User: The target is lysine--tRNA ligase from a Chloroflexota bacterium.

Target sequence: MPAEAADLHADQRRFLARLADRVRSAAGAPDSGDDWQSLIFDIARAEDVPPRRAFEAIYLAFLGRPNGPRAGWLLASLDRGFVRERAWEASGWTAAGPPERLPVGG

Starting nanobody, numbered sequentially: QVQLQESGGGLVQPGGSLRLSCAASGFDASKYEMRWYRQAPGEEREFVAFIIGILGTTNYADSVKGRFTISRDNGKNTLYLQMNSLKPEDTAVYFCVAILGPRRISWGQGTQVTVSS

The predicted pose of the binder on its target:
Amino acid sequence: MPAEAADLHADQRRFLARLADRVRSAAGAPDSGDDWQSLIFDIARAEDVPPRRAFEAIYLAFLGRPNGPRAGWLLASLDRGFVRERAWEASGWTAAGPPERLPVGG
Amino acid sequence: QVQLQESGGGLVQPGGSLRLSCAASGFDASKYEMRWYRQAPGEEREFVAFIIGILGTTNYADSVKGRFTISRDNGKNTLYLQMNSLKPEDTAVYFCVAILGPRRISWGQGTQVTVSS
Repeated sequence: MPAEAADLHADQRRFLARLADRVRSAAGAPDSGDDWQSLIFDIARAEDVPPRRAFEAIYLAFLGRPNGPRAGWLLASLDRGFVRERAWEASGWTAAGPPERLPVGG
Repeated sequence: QVQLQESGGGLVQPGGSLRLSCAASGFDASKYEMRWYRQAPGEEREFVAFIIGILGTTNYADSVKGRFTISRDNGKNTLYLQMNSLKPEDTAVYFCVAILGPRRISWGQGTQVTVSS
């Protein structure tokens, strides 16, 4: 996970936890980039998180920067299990320290 | 079985170029985050670059921006690092890394790059 995930705020971490939950339990799971985009907006609305902050959360967790390509298409390009696990990991991340540094043999 | 095999390292003069390769097997690298790390003698391992997803979105350490390019071949399940304008400070063992999940990180064996007159 990128070190810049340290910049996530509590509402963004809550958004990412919901994303991870919806990916695991999704009836009618998103397939296209547009389906993923719609899912992002649905979660943002349900969690009362402005869409721009929801997109920023995805970009920080997956790209290590506050911006990026169209978020729904980014997520559609990834393994669903990877998306769920990264979103969940990022949602539990705290300011105490990022786990970005990768150990030898790890 | 997840395996990563680096190649392409060697000795090069300052200002020269090298292309590193990493052949991946046991998973589809295009659906995950793939990274290059490097370790100079006596130093900790240092992030170099990553590429994520089938669209190939990239990120670079500041020290290599504009000189190094991470890329991937969709048909060969192979990760690349094109290194241009090499400096003595780039001398290190370079590692290919696959991020499969928070506790599923796979490392290659490394390939030596030496930049010297």

All structures and binding effects here are predicted, not measured.

The first mutant combines K31R in CDR1 with P102H in CDR3. K31 rests on target D79 and shares a backbone hydrogen bond with it, while P102 touches target E85. What is your best estimate: does the pair strengthen, weaken or preserve binding?

Model: It strengthens binding, by this estimate, and the mutant becomes the reference. R31 keeps the D79 contacts, lies against target L78 and hydrogen-bonds to the backbone of target A76 and S77. H102 gains a backbone hydrogen bond to E85 and meets target W88. Binder I54 and L55 also add contacts. Arginine's multiple donors suit backbone carbonyls, but neither substitution can be credited alone.

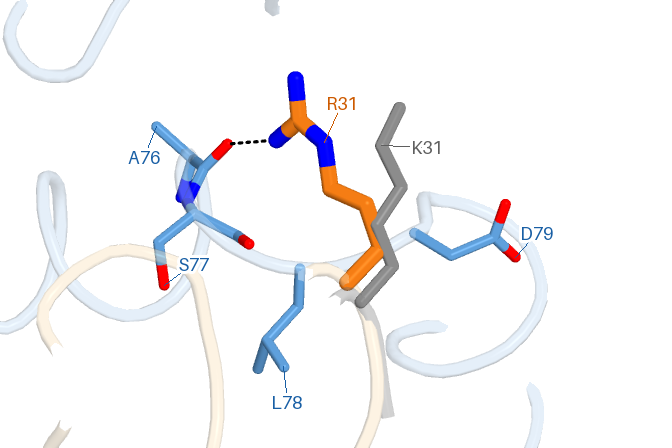
K31R beside target A76, S77, L78 and D79, with the old side chain gray, the new one orange and target residues blue. In every panel, a dashed line is a polar contact in that particular model; some don't hold up in repeat predictions, and the text doesn't count them.

User: R31 contacts the target from A76 to D79. Is R31F good or bad for binding?

Model: Very bad, according to the prediction, which finds no reliable binding pose. There are no new contacts to interpret, but phenylalanine cannot supply arginine's side-chain hydrogen bonds, which may contribute.

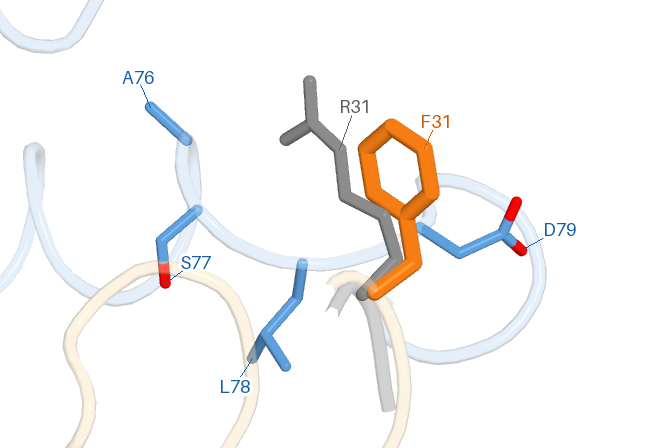
R31F laid onto the reference pose, near target A76, S77, L78 and D79.

User: E33, in CDR1, lies against target F82 and forms a salt bridge with target R86. After E33Q, does the nanobody bind more or less avidly?

Model: Much less avidly, the prediction suggests, and again the complex cannot be placed with confidence. Glutamine has nearly the same shape but no charge, so the pairing with R86 is probably important.

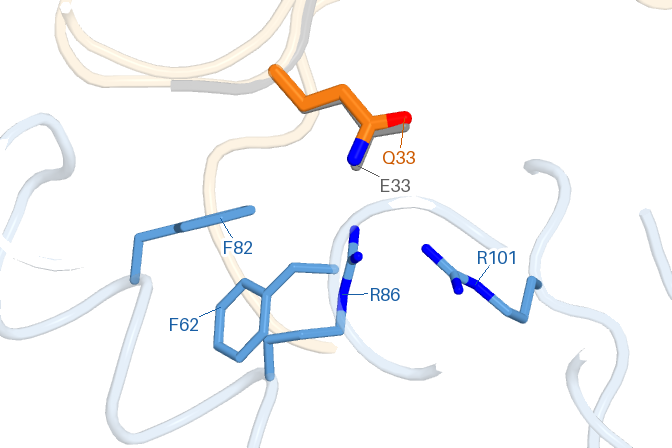
E33Q overlaid on the reference pose, with target F62, F82, R86 and R101.

User: T57, in CDR2, touches target L63. Is the effect of T57V on affinity enhancing, neutral or detrimental?

Model: Enhancing, as modelled, so T57V joins the reference. Valine keeps L63 and adds target P69. Replacing a hydroxyl with a methyl preserves the branched shape and likely suits these nonpolar neighbors better.

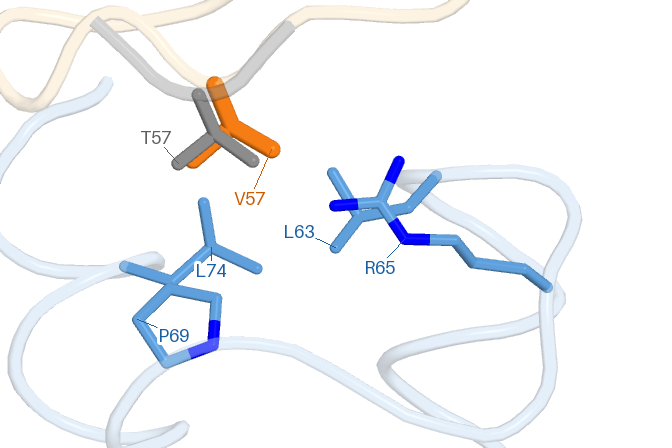
T57V among target L63, R65, P69 and L74.

User: R31 now hydrogen-bonds to the backbone of target A76 and D79 and rests against L78 and D79. Would R31G be a step backward?

Model: Yes, predicted binding worsens sharply. Glycine retains only the backbone bond to D79, and a new contact between binder L55 and target S77 does not compensate. The arginine side chain itself appears to matter.

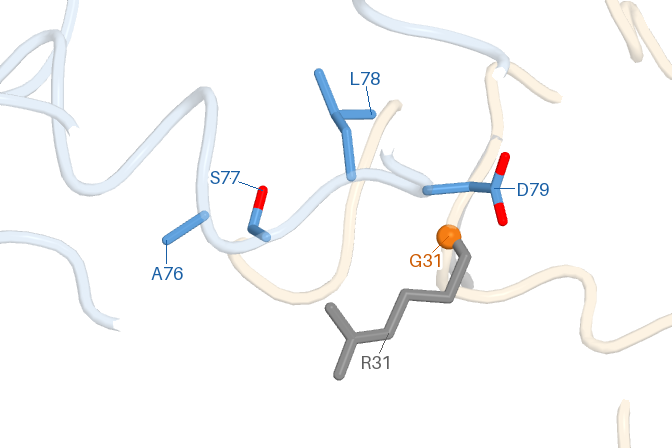
R31G beside target A76, S77, L78 and D79.

User: H102 touches target E85 and W88, with a backbone hydrogen bond to E85. Do you expect H102V to strengthen, weaken or preserve binding?

Model: To preserve it, by this estimate, and the reference keeps histidine. Valine holds on to E85 and trades W88 for target E89, while binder R104 loses its salt bridge to E85. The backbone bond survives, which may explain why the ring is dispensable.

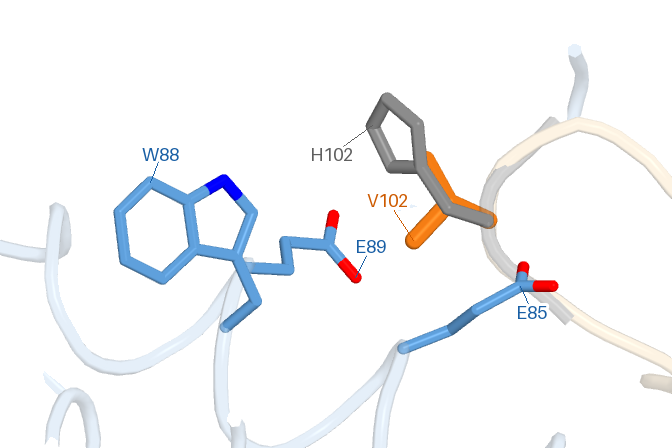
H102V with target E85, W88 and E89.

User: Y32, in CDR1, sits against target D79 and F82 and hydrogen-bonds to D79. Good or bad for binding: Y32Q?

Model: Bad, as predicted, so tyrosine stays. Glutamine only grazes target L78, D79 and F82, and binder H102 no longer rests against E85. A flexible amide probably cannot replace the ring's broad packing surface.

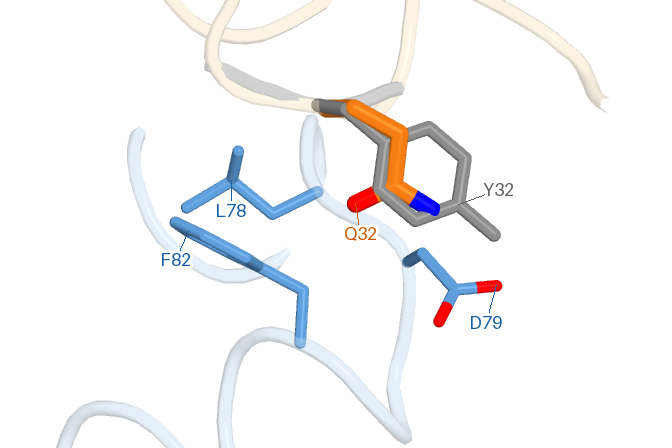
Y32Q near target L78, D79 and F82.

User: I54, in CDR2, rests on target S77, and their backbones share a hydrogen bond. Is binding more or less avid after I54K?

Model: More avid, the prediction suggests, and this is the new reference. Lysine keeps both contacts and adds another hydrogen bond to S77 involving backbone. Meanwhile, binder I99 and I105 lose target L102, and the R104 bridge to E85 is absent. The extra bond may help, but with no salt bridge from lysine, the contacts explain the gain only partly.

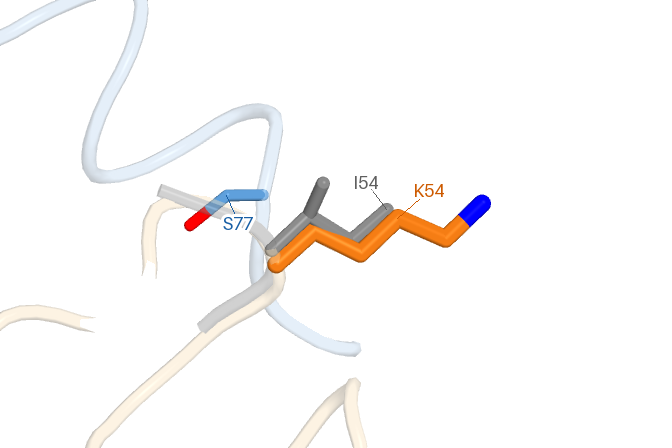
I54K beside target S77.

User: I105, in CDR3, now has no lasting contact with the target. How would you classify I105F: enhancing, neutral or detrimental?

Model: Neutral in the prediction, so it is not carried forward. Phenylalanine reaches target L102 and P103, and the R104 bridge to E85 returns. These additional contacts apparently contribute little.

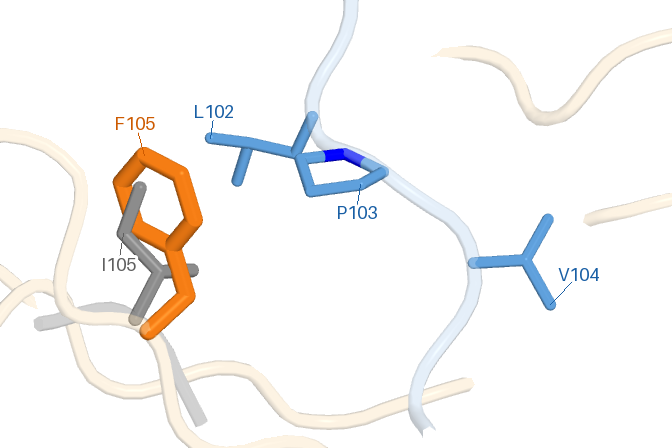
I105F near target L102, P103 and V104.

User: Y32 contacts target D79 and F82, and I99, in CDR3, also leans on F82. Would Y32V with I99M be a step backward?

Model: Yes, predicted binding worsens, and neither is kept. V32 retains F82 but loses D79, while M99 only brushes F82 and target R86. Losing the ring is a plausible cause, given Y32Q, but methionine could share the blame.

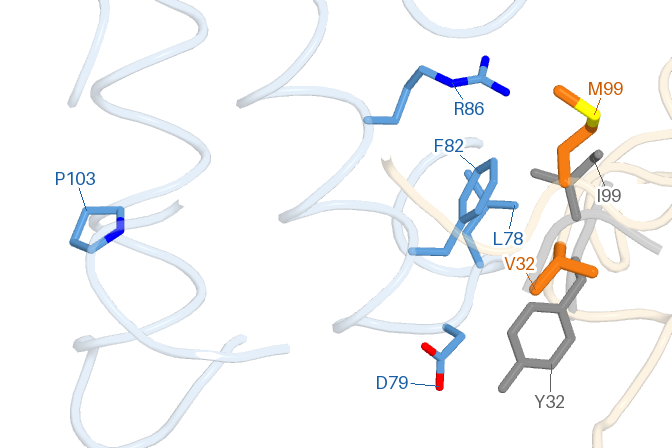
Y32V and I99M with target L78, D79, F82, R86 and P103.

User: With I99 resting on target F82, what is your estimate for I99V alone: does it strengthen, weaken or preserve binding?

Model: It preserves binding, by this estimate, and the reference stands. The shorter valine hardly reaches F82 or R86, so close packing from this position seems optional.

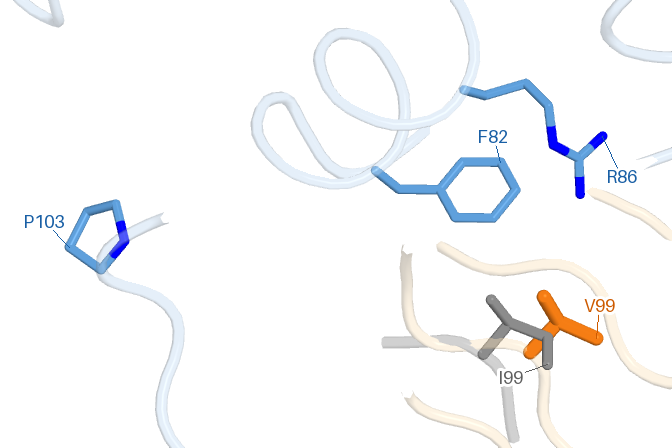
I99V near target F82, R86 and P103.

User: In this reference, R31 hydrogen-bonds to the backbone of target A76, L78 and D79 and lies against the last two. I105 has no stable partner. Is R31Y with I105D good or bad for binding?

Model: Bad, as modelled, and both are dropped. Tyrosine keeps the packing and the D79 backbone bond but loses the bonds to A76 and L78. D105 finds no partner. Binder N59 gains a hydrogen bond to target L63, while H102 loses its contacts with E89. The other position 31 mutants make R31Y the likelier cause, though it is not isolated here.

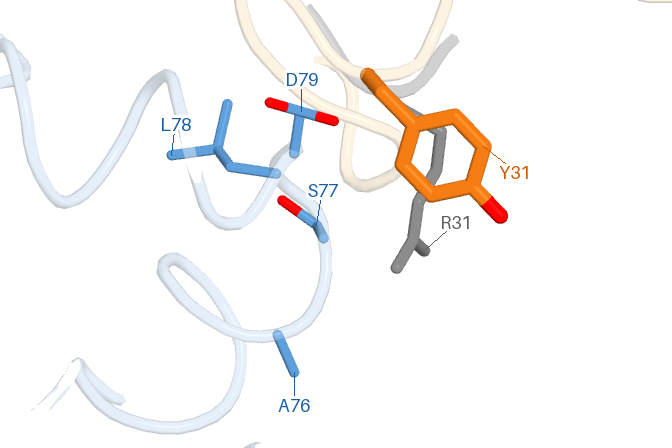
R31Y beside target A76, S77, L78 and D79.

User: Y32 offers its ring to target D79 and F82, plus a hydrogen bond to D79. Does Y32F make binding more or less avid?

Model: Apparently neither; predicted binding looks unchanged, and tyrosine remains. Phenylalanine loses the hydrogen bond but packs against both residues, and the R104 bridge to E85 reappears. Set beside Y32Q, this suggests the ring matters more than the hydroxyl.

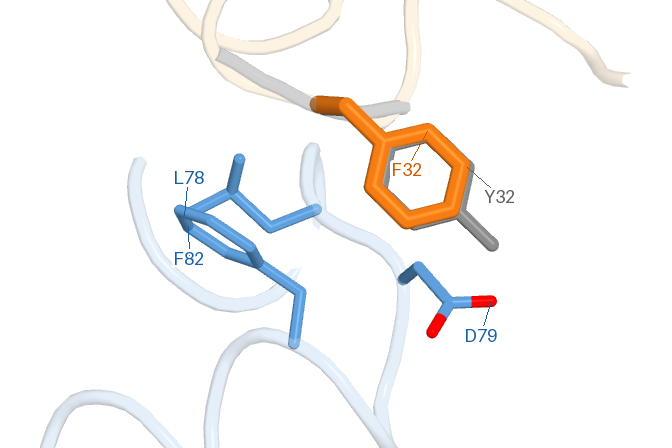
Y32F with target L78, D79 and F82.

User: I105K puts a positive charge where isoleucine makes no consistent target contact. Enhancing, neutral or detrimental?

Model: Neutral, as computed, leaving the reference unchanged. Lysine finds no steady partner either, though binder H102 touches target L102 and R104 pairs with E85. Position 105 probably lies outside the part of the interface that counts.

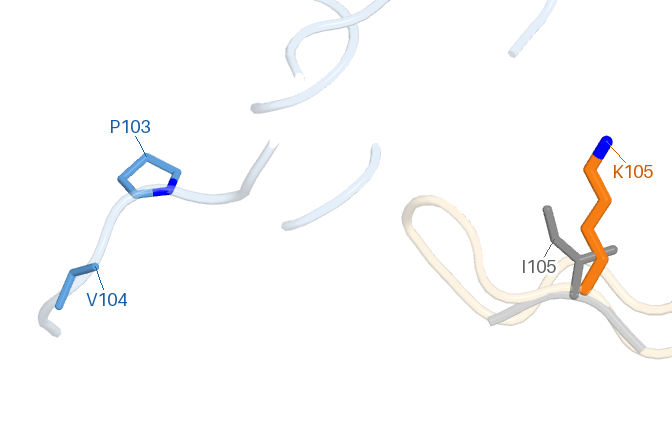
I105K near target P103 and V104.

User: I105E gives the same unengaged position a negative charge. Would that be a step backward?

Model: No, more like standing still in the prediction, and it is not adopted. Glutamate also stays free of lasting contacts, while R104 again bridges to target E85. Tolerance of either charge further points to R31Y in the earlier pair, although aspartate is never tried alone.

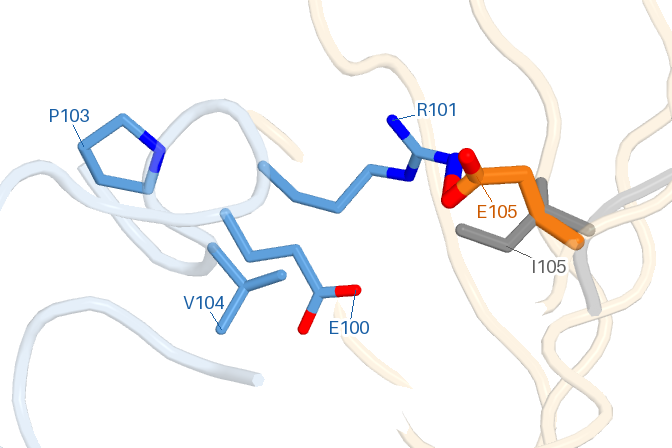
I105E near target E100, R101, P103 and V104.

User: R35, in CDR1, only just reaches target M1. By your best estimate, does R35W strengthen, weaken or preserve binding?

Model: It weakens binding greatly, by this estimate, so arginine stays. Tryptophan makes no stable target contact, and binder I52 gains one with target F62. The contacts do not explain so large a loss. The bulky ring might disturb neighboring binder side chains, but that is conjecture.

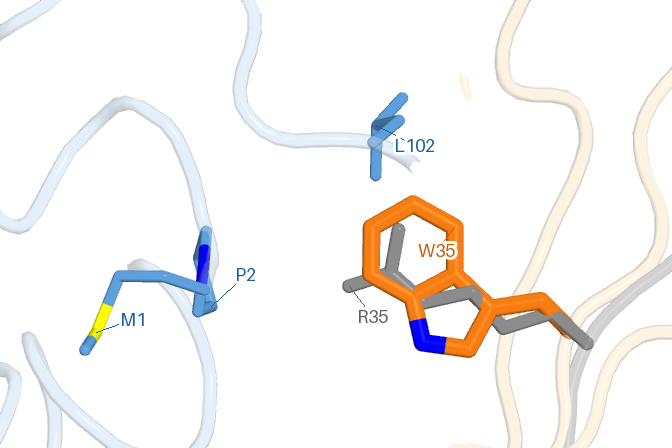
R35W with target M1, P2 and L102.

User: Which design comes out best, and what does this target want from a binder?

Model: The best carries K31R, I54K, T57V and P102H. It is predicted to bind far better than the starting nanobody, with a confidently modelled interface.

Its sequence: QVQLQESGGGLVQPGGSLRLSCAASGFDASRYEMRWYRQAPGEEREFVAFIIGKLGVTNYADSVKGRFTISRDNGKNTLYLQMNSLKPEDTAVYFCVAILGHRRISWGQGTQVTVSS

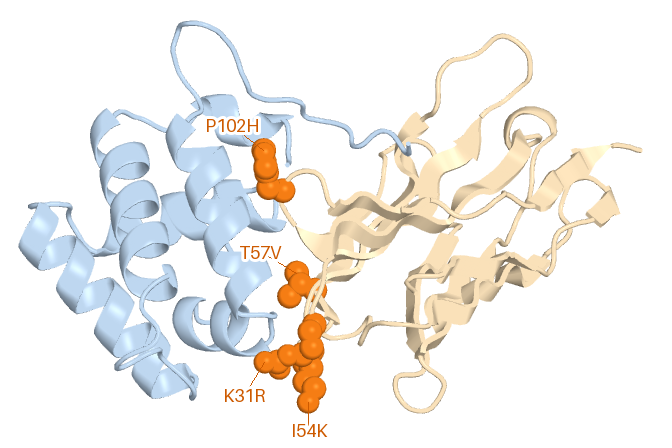
The final complex, with the target pale blue, the binder pale orange and side chains that differ from the start as orange spheres.

The predictions favor three features in CDR1: arginine at 31 to hydrogen-bond with the target backbone around A76 to L78, an aromatic ring at 32 against target D79 and F82, and negatively charged glutamate at 33 opposite target R86.

In CDR2, they favor lysine over isoleucine at 54, beside target S77, and nonpolar valine at 57, against target L63 and P69. Binder F50, I52 and L55 add hydrophobic packing, and T58 hydrogen-bonds to target R65, though none is varied here.

CDR3 looks more forgiving. Isoleucine or valine serves at 99, histidine or valine keeps the backbone bond from 102 to target E85, and 105 accepts nonpolar or charged side chains. The salt bridge from binder R104 comes and goes without tracking the outcomes.

The predictions argue against replacing R31 with glycine or an aromatic residue, giving up the ring at 32, neutralizing E33, or putting tryptophan at 35, even though R35 scarcely touches the target.